Designing a nanobody against glutaredoxin-1

The target is glutaredoxin-1 from Protostomia: MNSKAFVDGLIKSNKVVVFSKSYCPYCHKAKAALETQNLKPGAMEWLEIENRPDCNEIQDYLQSITGGRSVPRVFINQKFFGGGDDTAAAAKNGKLAQLLKEAGAV

The starting nanobody, numbered sequentially along its chain: EVQLVESGGGLVQAGGSLRLSCAASGSPVSDYFVGWYRQAPGKQRVVVASIFEDDLILYSNSVKGRFTISRDNAKNTVYLQMNSLKPEDTAVYYCWLLSMSGEQYWGQGTQVTVSS

Predicted structure:
């Protein structure tokens, strides 16, 4: 089982990817921010990881590529964008809309 | 136990205004992130407006400039002022609270119908 290949595959194949835990309020903050943007159907892959047997391995890999183990980890256009606070701030200042348009997600 | 009761919905003509209220009991709204969601017939419930901190208020693009979310901690109430209403705003509107531990609370919903 290879968490690197799984995570990299999701990031490569989707315009927006969020790694999340369903109980995390910062994940809800990121979700609310992204949902303000009228994403195209299918543009976002939202993965709740807390009940996966490979949850720790996924978070370890995310730490290695983003500098943080915490959720949410938000990727836009194959690049790490940020966590929940970063995403909400970008929704407020218009940067999120710009990045999503560049990714073809809106 | 946190309980939320929405009010202020109804039938209004396009271009009109409504003010929704969400009265909370069981806990102060100041301890929560707060928001309004709506659900149009046959559609999923989606966010309309939210307050995550006093200086972080988010609006969906479809309502920005027309709707204003606020809260009154003394009355333990969250509001949604809806101006310049359009037929596409027709939906059931739900009050939403999110605790710092991740617990969500929803009201029963209030119907808003905007006629052309």
């Amino acid at each position: 089982m290879n968490s690197k290949a799984f995570v990299d595959g999701l990031i490569k194949s989707n315009k927006v990817v969020v790694f999340s835990k369903s109980y995390c309020p910062y994940c809800h903050k990121a979700k609310a921010a992204l949902e303000t943007q009228n994403l195209k159907p299918g543009a976002m892959e939202w993965l709740e990881i807390e009940n996966r047997p490979d949850c720790n391995e996924i978070q370890d890999y995310l730490q290695s590529i983003t500098g943080g183990r915490s959720v949410p980890r938000v990727f836009i256009n194959q690049k790490f964008f940020g966590g929940g606070d970063d995403t909400a701030a970008a929704a407020k200042n218009g940067k999120l809309a710009q990045l999503l348009k560049e990714a073809g997600a809106v | 136990e946190v309980q939320l009761v929405e009010s202020g919905g109804g039938l209004v003509q396009a271009g009109g205004s409504l003010r929704l209220s969400c009265a909370a009991s069981g806990s102060p709204v100041s301890d929560y992130f707060v928001g309004w969601y709506r659900q149009a017939p046959g559609k999923q419930r989606v966010v309309v407006a939210s307050i995550f901190e006093d200086d972080l208020i988010l609006y969906s693009n479809s309502v920005k400039g027309r709707f204003t979310i606020s809260r009154d901690n003394a009355k333990n109430t969250v509001y949604l002022q809806m101006n310049s209403l359009k037929p596409e705003d027709t939906a059931v509107y739900y009050c939403w609270l999110l605790s710092m531990s991740g617990e969500q609370y929803w009201g029963q919903g209030t119907q808003v119908t905007v006629s052309s």

All structures and binding outcomes here are computed predictions, and none has been checked by experiment.

1. What does L58V+Y59S+S101M do to the starting nanobody, our first incumbent? L58 and Y59 lie in CDR2 and S101 in CDR3, and their partners are unknown because this design cannot be placed reliably on the target. The mutant is predicted to bind worse. It cannot be placed either, so no contacts explain the loss.

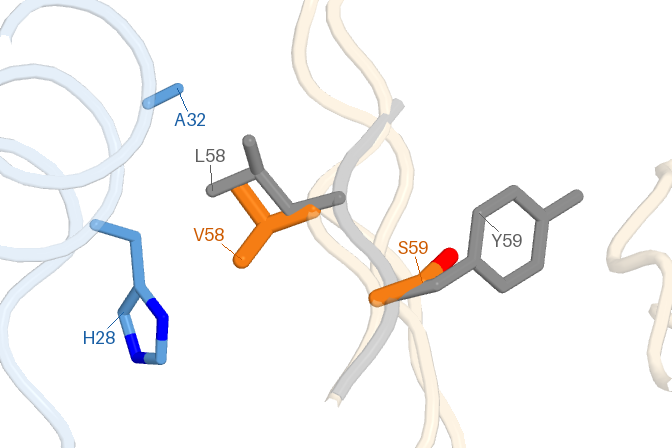
L58V and Y59S near target H28 and A32 in superimposed designs, with old side chains gray, new ones orange and target residues blue. Each close-up shows one of several predicted models, with close polar atoms joined by dashes; the text counts only contacts that most of the models share.

2. How much does one hydroxyl group matter? S99A removes it from a CDR3 serine with no known partner. Predicted binding stays about the same. The position on the target remains uncertain, and we keep the incumbent.

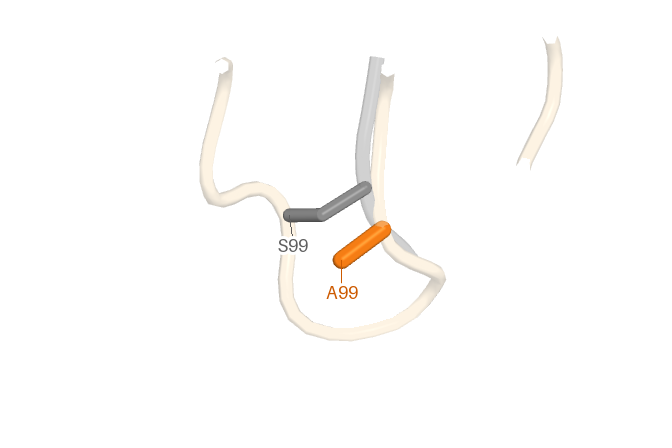
S99A, with no target residue near enough to draw.

3. What about adding a negative charge to CDR3? G102D replaces a glycine whose contacts are likewise unknown. This is predicted to diminish binding. No dependable complex emerges, though the loop may need glycine's small size or flexibility.

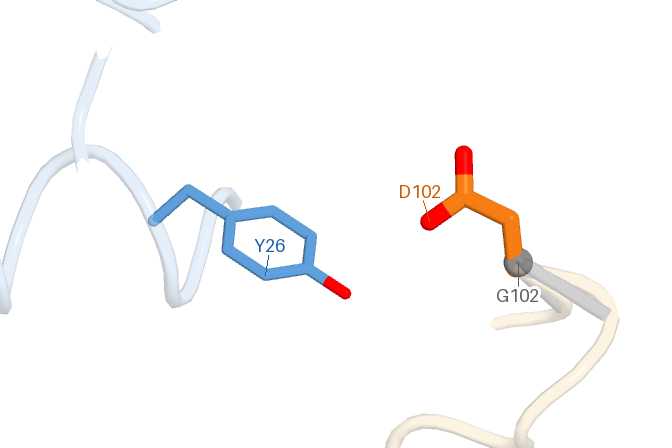
G102D near target Y26, with the designs superimposed.

4. How does F52H+L56V+S99E fare? It makes one CDR2 side chain more polar, shortens another and adds an acid to CDR3, all at positions without established contacts. The mutant is predicted to bind worse. With its placement unresolved, we cannot single out a cause.

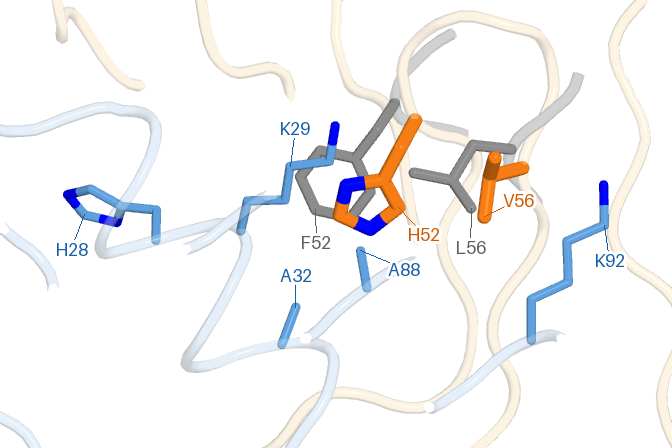
F52H and L56V with target H28, K29, A32, A88 and K92.

5. Can a small branched side chain stand in for a ring? F52V tests this alone, still with no known partner for the phenylalanine. Binding is predicted to diminish. There is no trustworthy interface to inspect, but the ring's broad surface may be useful.

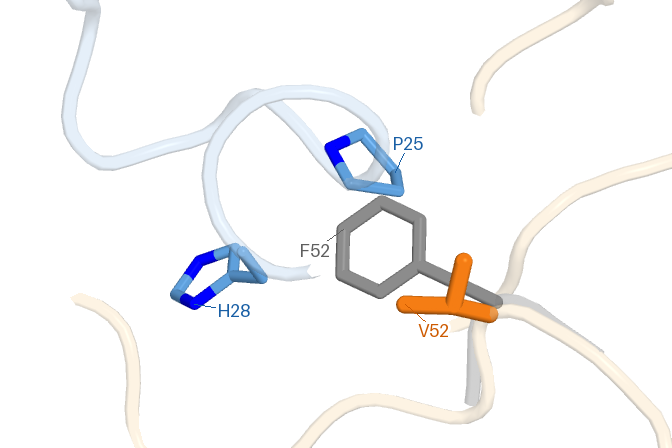
F52V near target P25 and H28, with the designs superimposed.

6. What comes of E53D+L58I+Q104R? It shortens an acid and reshapes a leucine in CDR2 and adds a positive charge to CDR3, where the old contacts are again undefined. The combination is predicted to bind worse. It finds no convincing position, leaving the reason open.

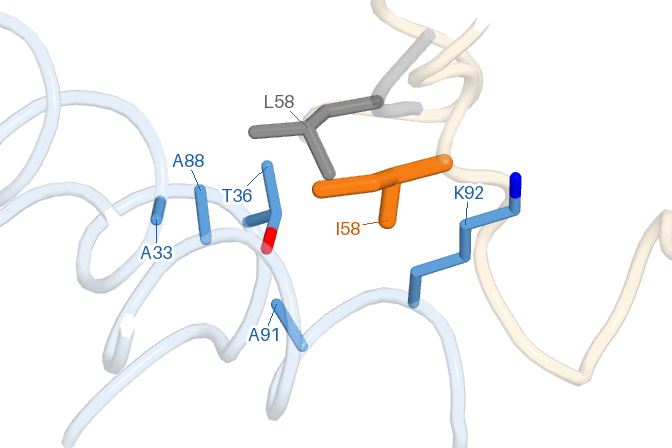
L58I with target A33, T36, A88, A91 and K92.

7. And if we rework CDR2 with F52L+D55Q+Y59R? Two rings and an acid go, none with an assigned partner. This is predicted to diminish binding, and placement remains unreliable. All three replacements of F52 appear in poorer mutants, although only valine was tested alone.

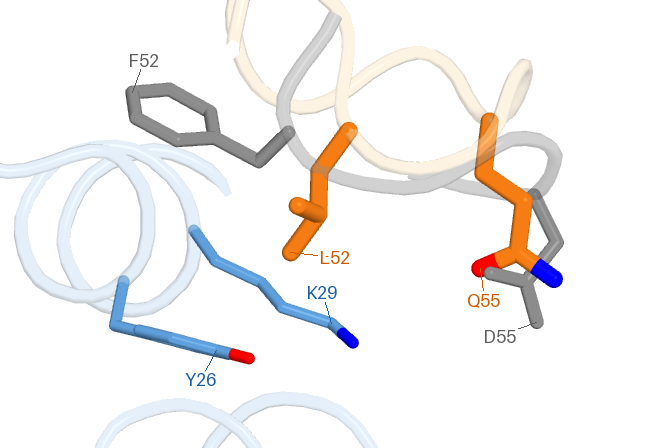
F52L and D55Q near target Y26 and K29, with the designs superimposed.

8. What happens with F33W+S99A+M100L? A CDR1 ring grows and two CDR3 side chains change, with no known contacts to start from. The mutant is predicted to bind much better and becomes the incumbent. It now has a credible position: W33 rests against target P25, Y26 and K29, while L100 meets P25 and A99 grazes it. Tryptophan and leucine plausibly supply a nonpolar cover for the proline ring. S99A did little alone, which points toward the other two mutations without separating them.

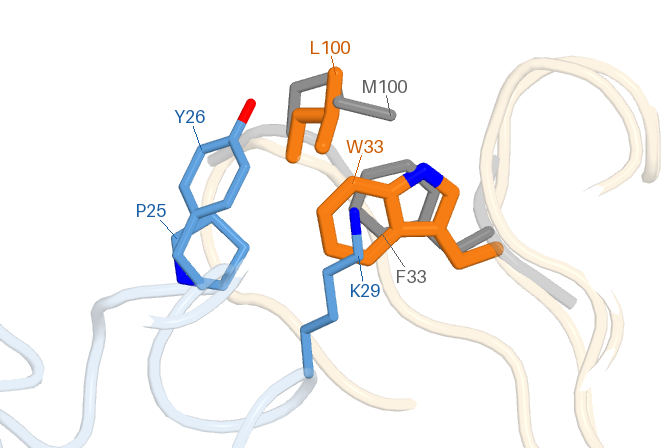
F33W and M100L with target P25, Y26 and K29.

9. What should we expect from W33L+L58I+Y59L? W33 covers target P25, Y26 and K29, L58 nestles among target A33, A88, A91 and K92, and Y59 brushes target T36. The mutant is predicted to bind much worse and can no longer be placed reliably. Leucine may be too small to replace tryptophan, but the changed branching at 58 or the lost ring at 59 could also contribute.

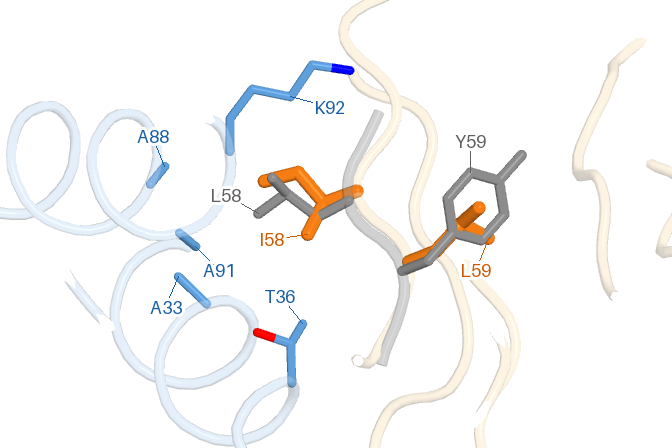
L58I and Y59L with target A33, T36, A88, A91 and K92, in superimposed designs.

10. Where does I57Y+L100S+Q104T take us? L100 lies against target P25, while I57 and Q104 make glancing contact with target K92 and H28, respectively. The mutations are predicted to diminish binding. The nanobody sits differently, with Y57 skimming target A32 and neither S100 nor T104 holding a consistent contact. Losing the nonpolar cover on P25 is a plausible cause, though the shift complicates the comparison.

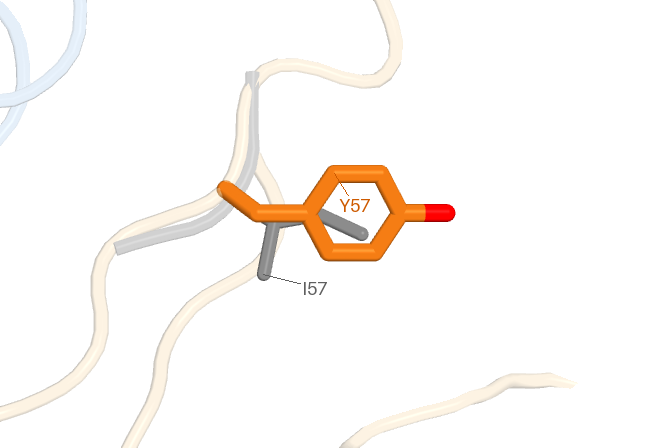
I57Y in superimposed designs, with no target residue near enough to draw.

11. What does a large ring do in place of glycine? G102Y changes a residue that lightly touches target Y23, P25 and H28. This single mutation is predicted to diminish binding sharply. The well-defined placement disappears. Since aspartate also did poorly here, the likely lesson is that the position has little room or needs a backbone shape that glycine allows.

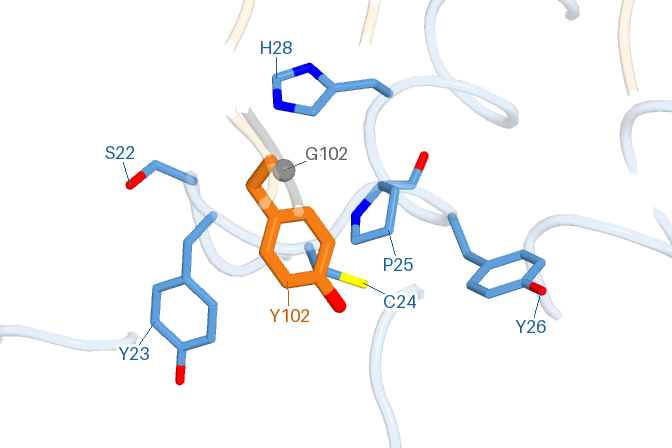
G102Y beside target S22, Y23, C24, P25, Y26 and H28, with the designs superimposed.

12. How about E53S+A99T+L100V? E53 forms a salt bridge with target K29 but also lies near the like-charged target D85. L100 rests on target P25, which A99 just reaches. The mutant is predicted to bind much worse. S53 has no lasting partner, and T99 and V100 only graze P25. Framework V47 also loses target A32, while binder D55 gains a backbone hydrogen bond to target K92. The lost salt bridge and thinner packing probably outweigh that bond and any relief from repulsion.

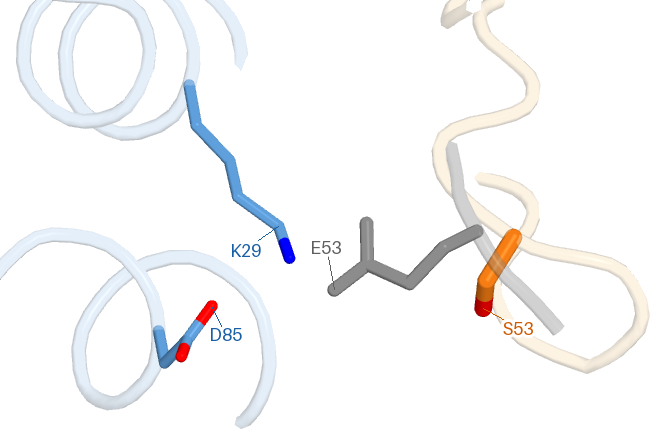
E53S with target K29 and D85.

13. What if we put a lysine near a lysine? I57K replaces an isoleucine that has only slight contact with target K92. The mutant is predicted to bind better and takes over as the incumbent. K57 makes a backbone hydrogen bond to K92. Its charge has no evident partner, so the benefit may be indirect, perhaps through a small adjustment of CDR2.

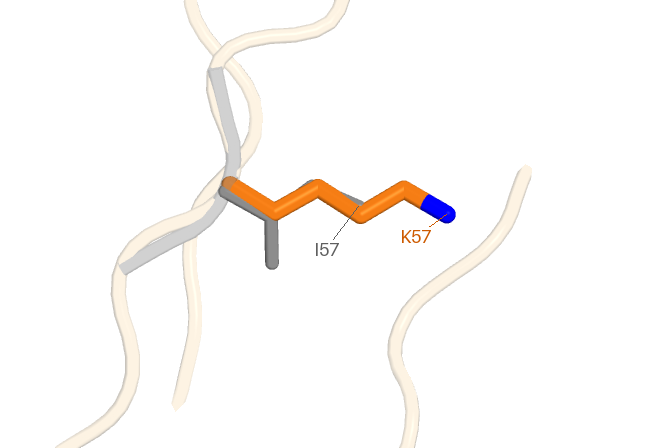
I57K, with no target residue near enough to draw.

14. What follows from K57N+W96Y+G102T? K57 has its backbone bond to target K92, W96 brushes target H28, and G102 sits lightly against target Y23, P25 and H28. Binding is predicted to diminish greatly, and no reliable placement survives. G102T is a natural suspect given the earlier replacements of this glycine, but the other mutations may share the cost.

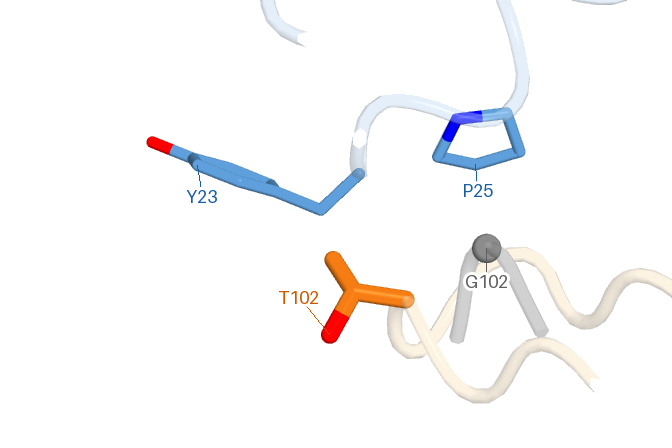
G102T with target Y23 and P25.

15. What does L56F+Y59F+E103T bring? L56 leans on target K92, Y59 just reaches target T36, and E103 has no regular partner. The combination is predicted to boost binding, making it the incumbent. F56 contacts target A88 as well as K92, F59 still skims T36, and T103 stays clear. A ring may fit well against alanine and the hydrocarbon stretch of lysine, but removing the hydroxyl or the charge could matter too.

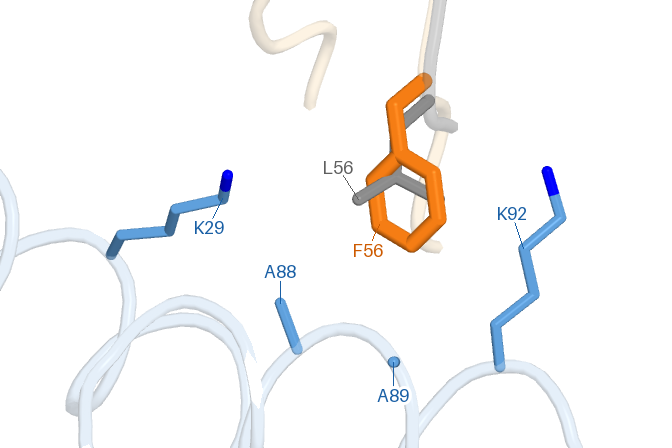
L56F with target K29, A88, A89 and K92.

16. How does the interface respond to E53D+F56L+L58I? E53 pairs with target K29 near target D85, F56 covers target A88 and K92, and L58 fits among target A33, A88, A91 and K92. The mutant is predicted to bind much worse. D53 keeps the salt bridge and the nearby like charge, and L56 still reaches both partners. I58, however, holds only A88 and newly meets target T36, which binder V47 loses. Isoleucine's branch close to the backbone may fit poorly here, though L58I is never tested alone and the two smaller side chains may also contribute.

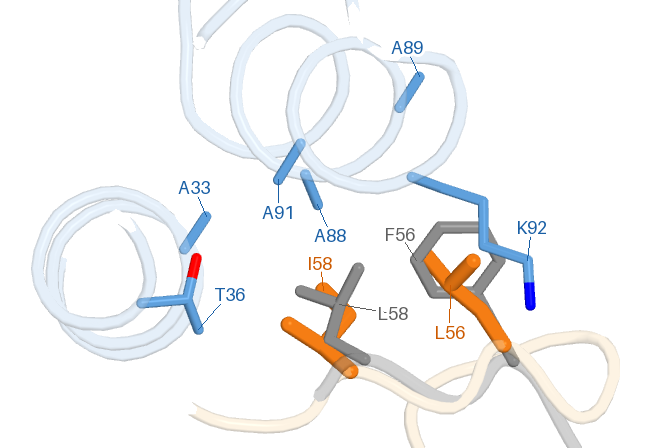
L58I and F56L with target A33, T36, A88, A89, A91 and K92.

The best design overall is mutant 15, carrying F33W+L56F+I57K+Y59F+S99A+M100L+E103T. It is predicted to bind much better than the start, with moderate confidence in the modelled interface.

Its sequence is: EVQLVESGGGLVQAGGSLRLSCAASGSPVSDYWVGWYRQAPGKQRVVVASIFEDDFKLFSNSVKGRFTISRDNAKNTVYLQMNSLKPEDTAVYYCWLLALSGTQYWGQGTQVTVSS

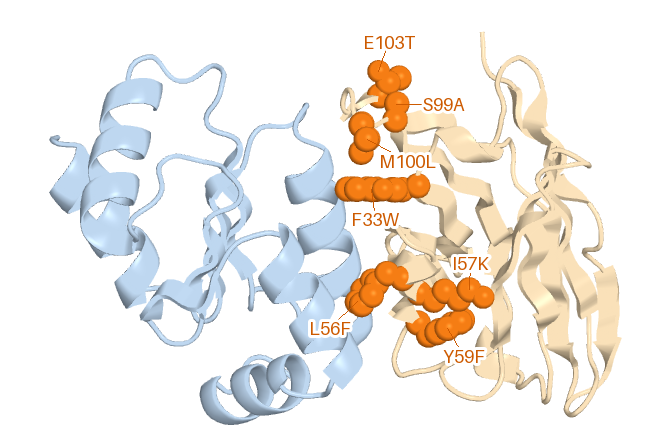
The final complex, with the target pale blue, the nanobody pale orange and side chains that differ from the start as orange spheres.

What does this target want from a binder? The predictions favor nonpolar cover for two largely helical patches. Around target P25, Y26, H28 and K29, they favor a large aromatic at binder position 33, phenylalanine at 52 and leucine at 100, supported by L98 and Q104. Around target A33, A88, A91 and K92, they favor leucine at 58 and probably phenylalanine at 56, with lysine at 57 alongside.

Binder E53 supplies an acid for target K29, despite nearby D85. The framework takes part too: V47 lies against target A32, E35 and T36, and N61 hydrogen-bonds to target T36, backbone to backbone, and to Q37. Neither framework position was varied.

The predictions argue most directly against replacing binder G102 or shrinking F52. More tentatively, since these mutations came in groups, they disfavor smaller side chains at 33 and 100, isoleucine or valine at 58, and giving up the glutamate at 53.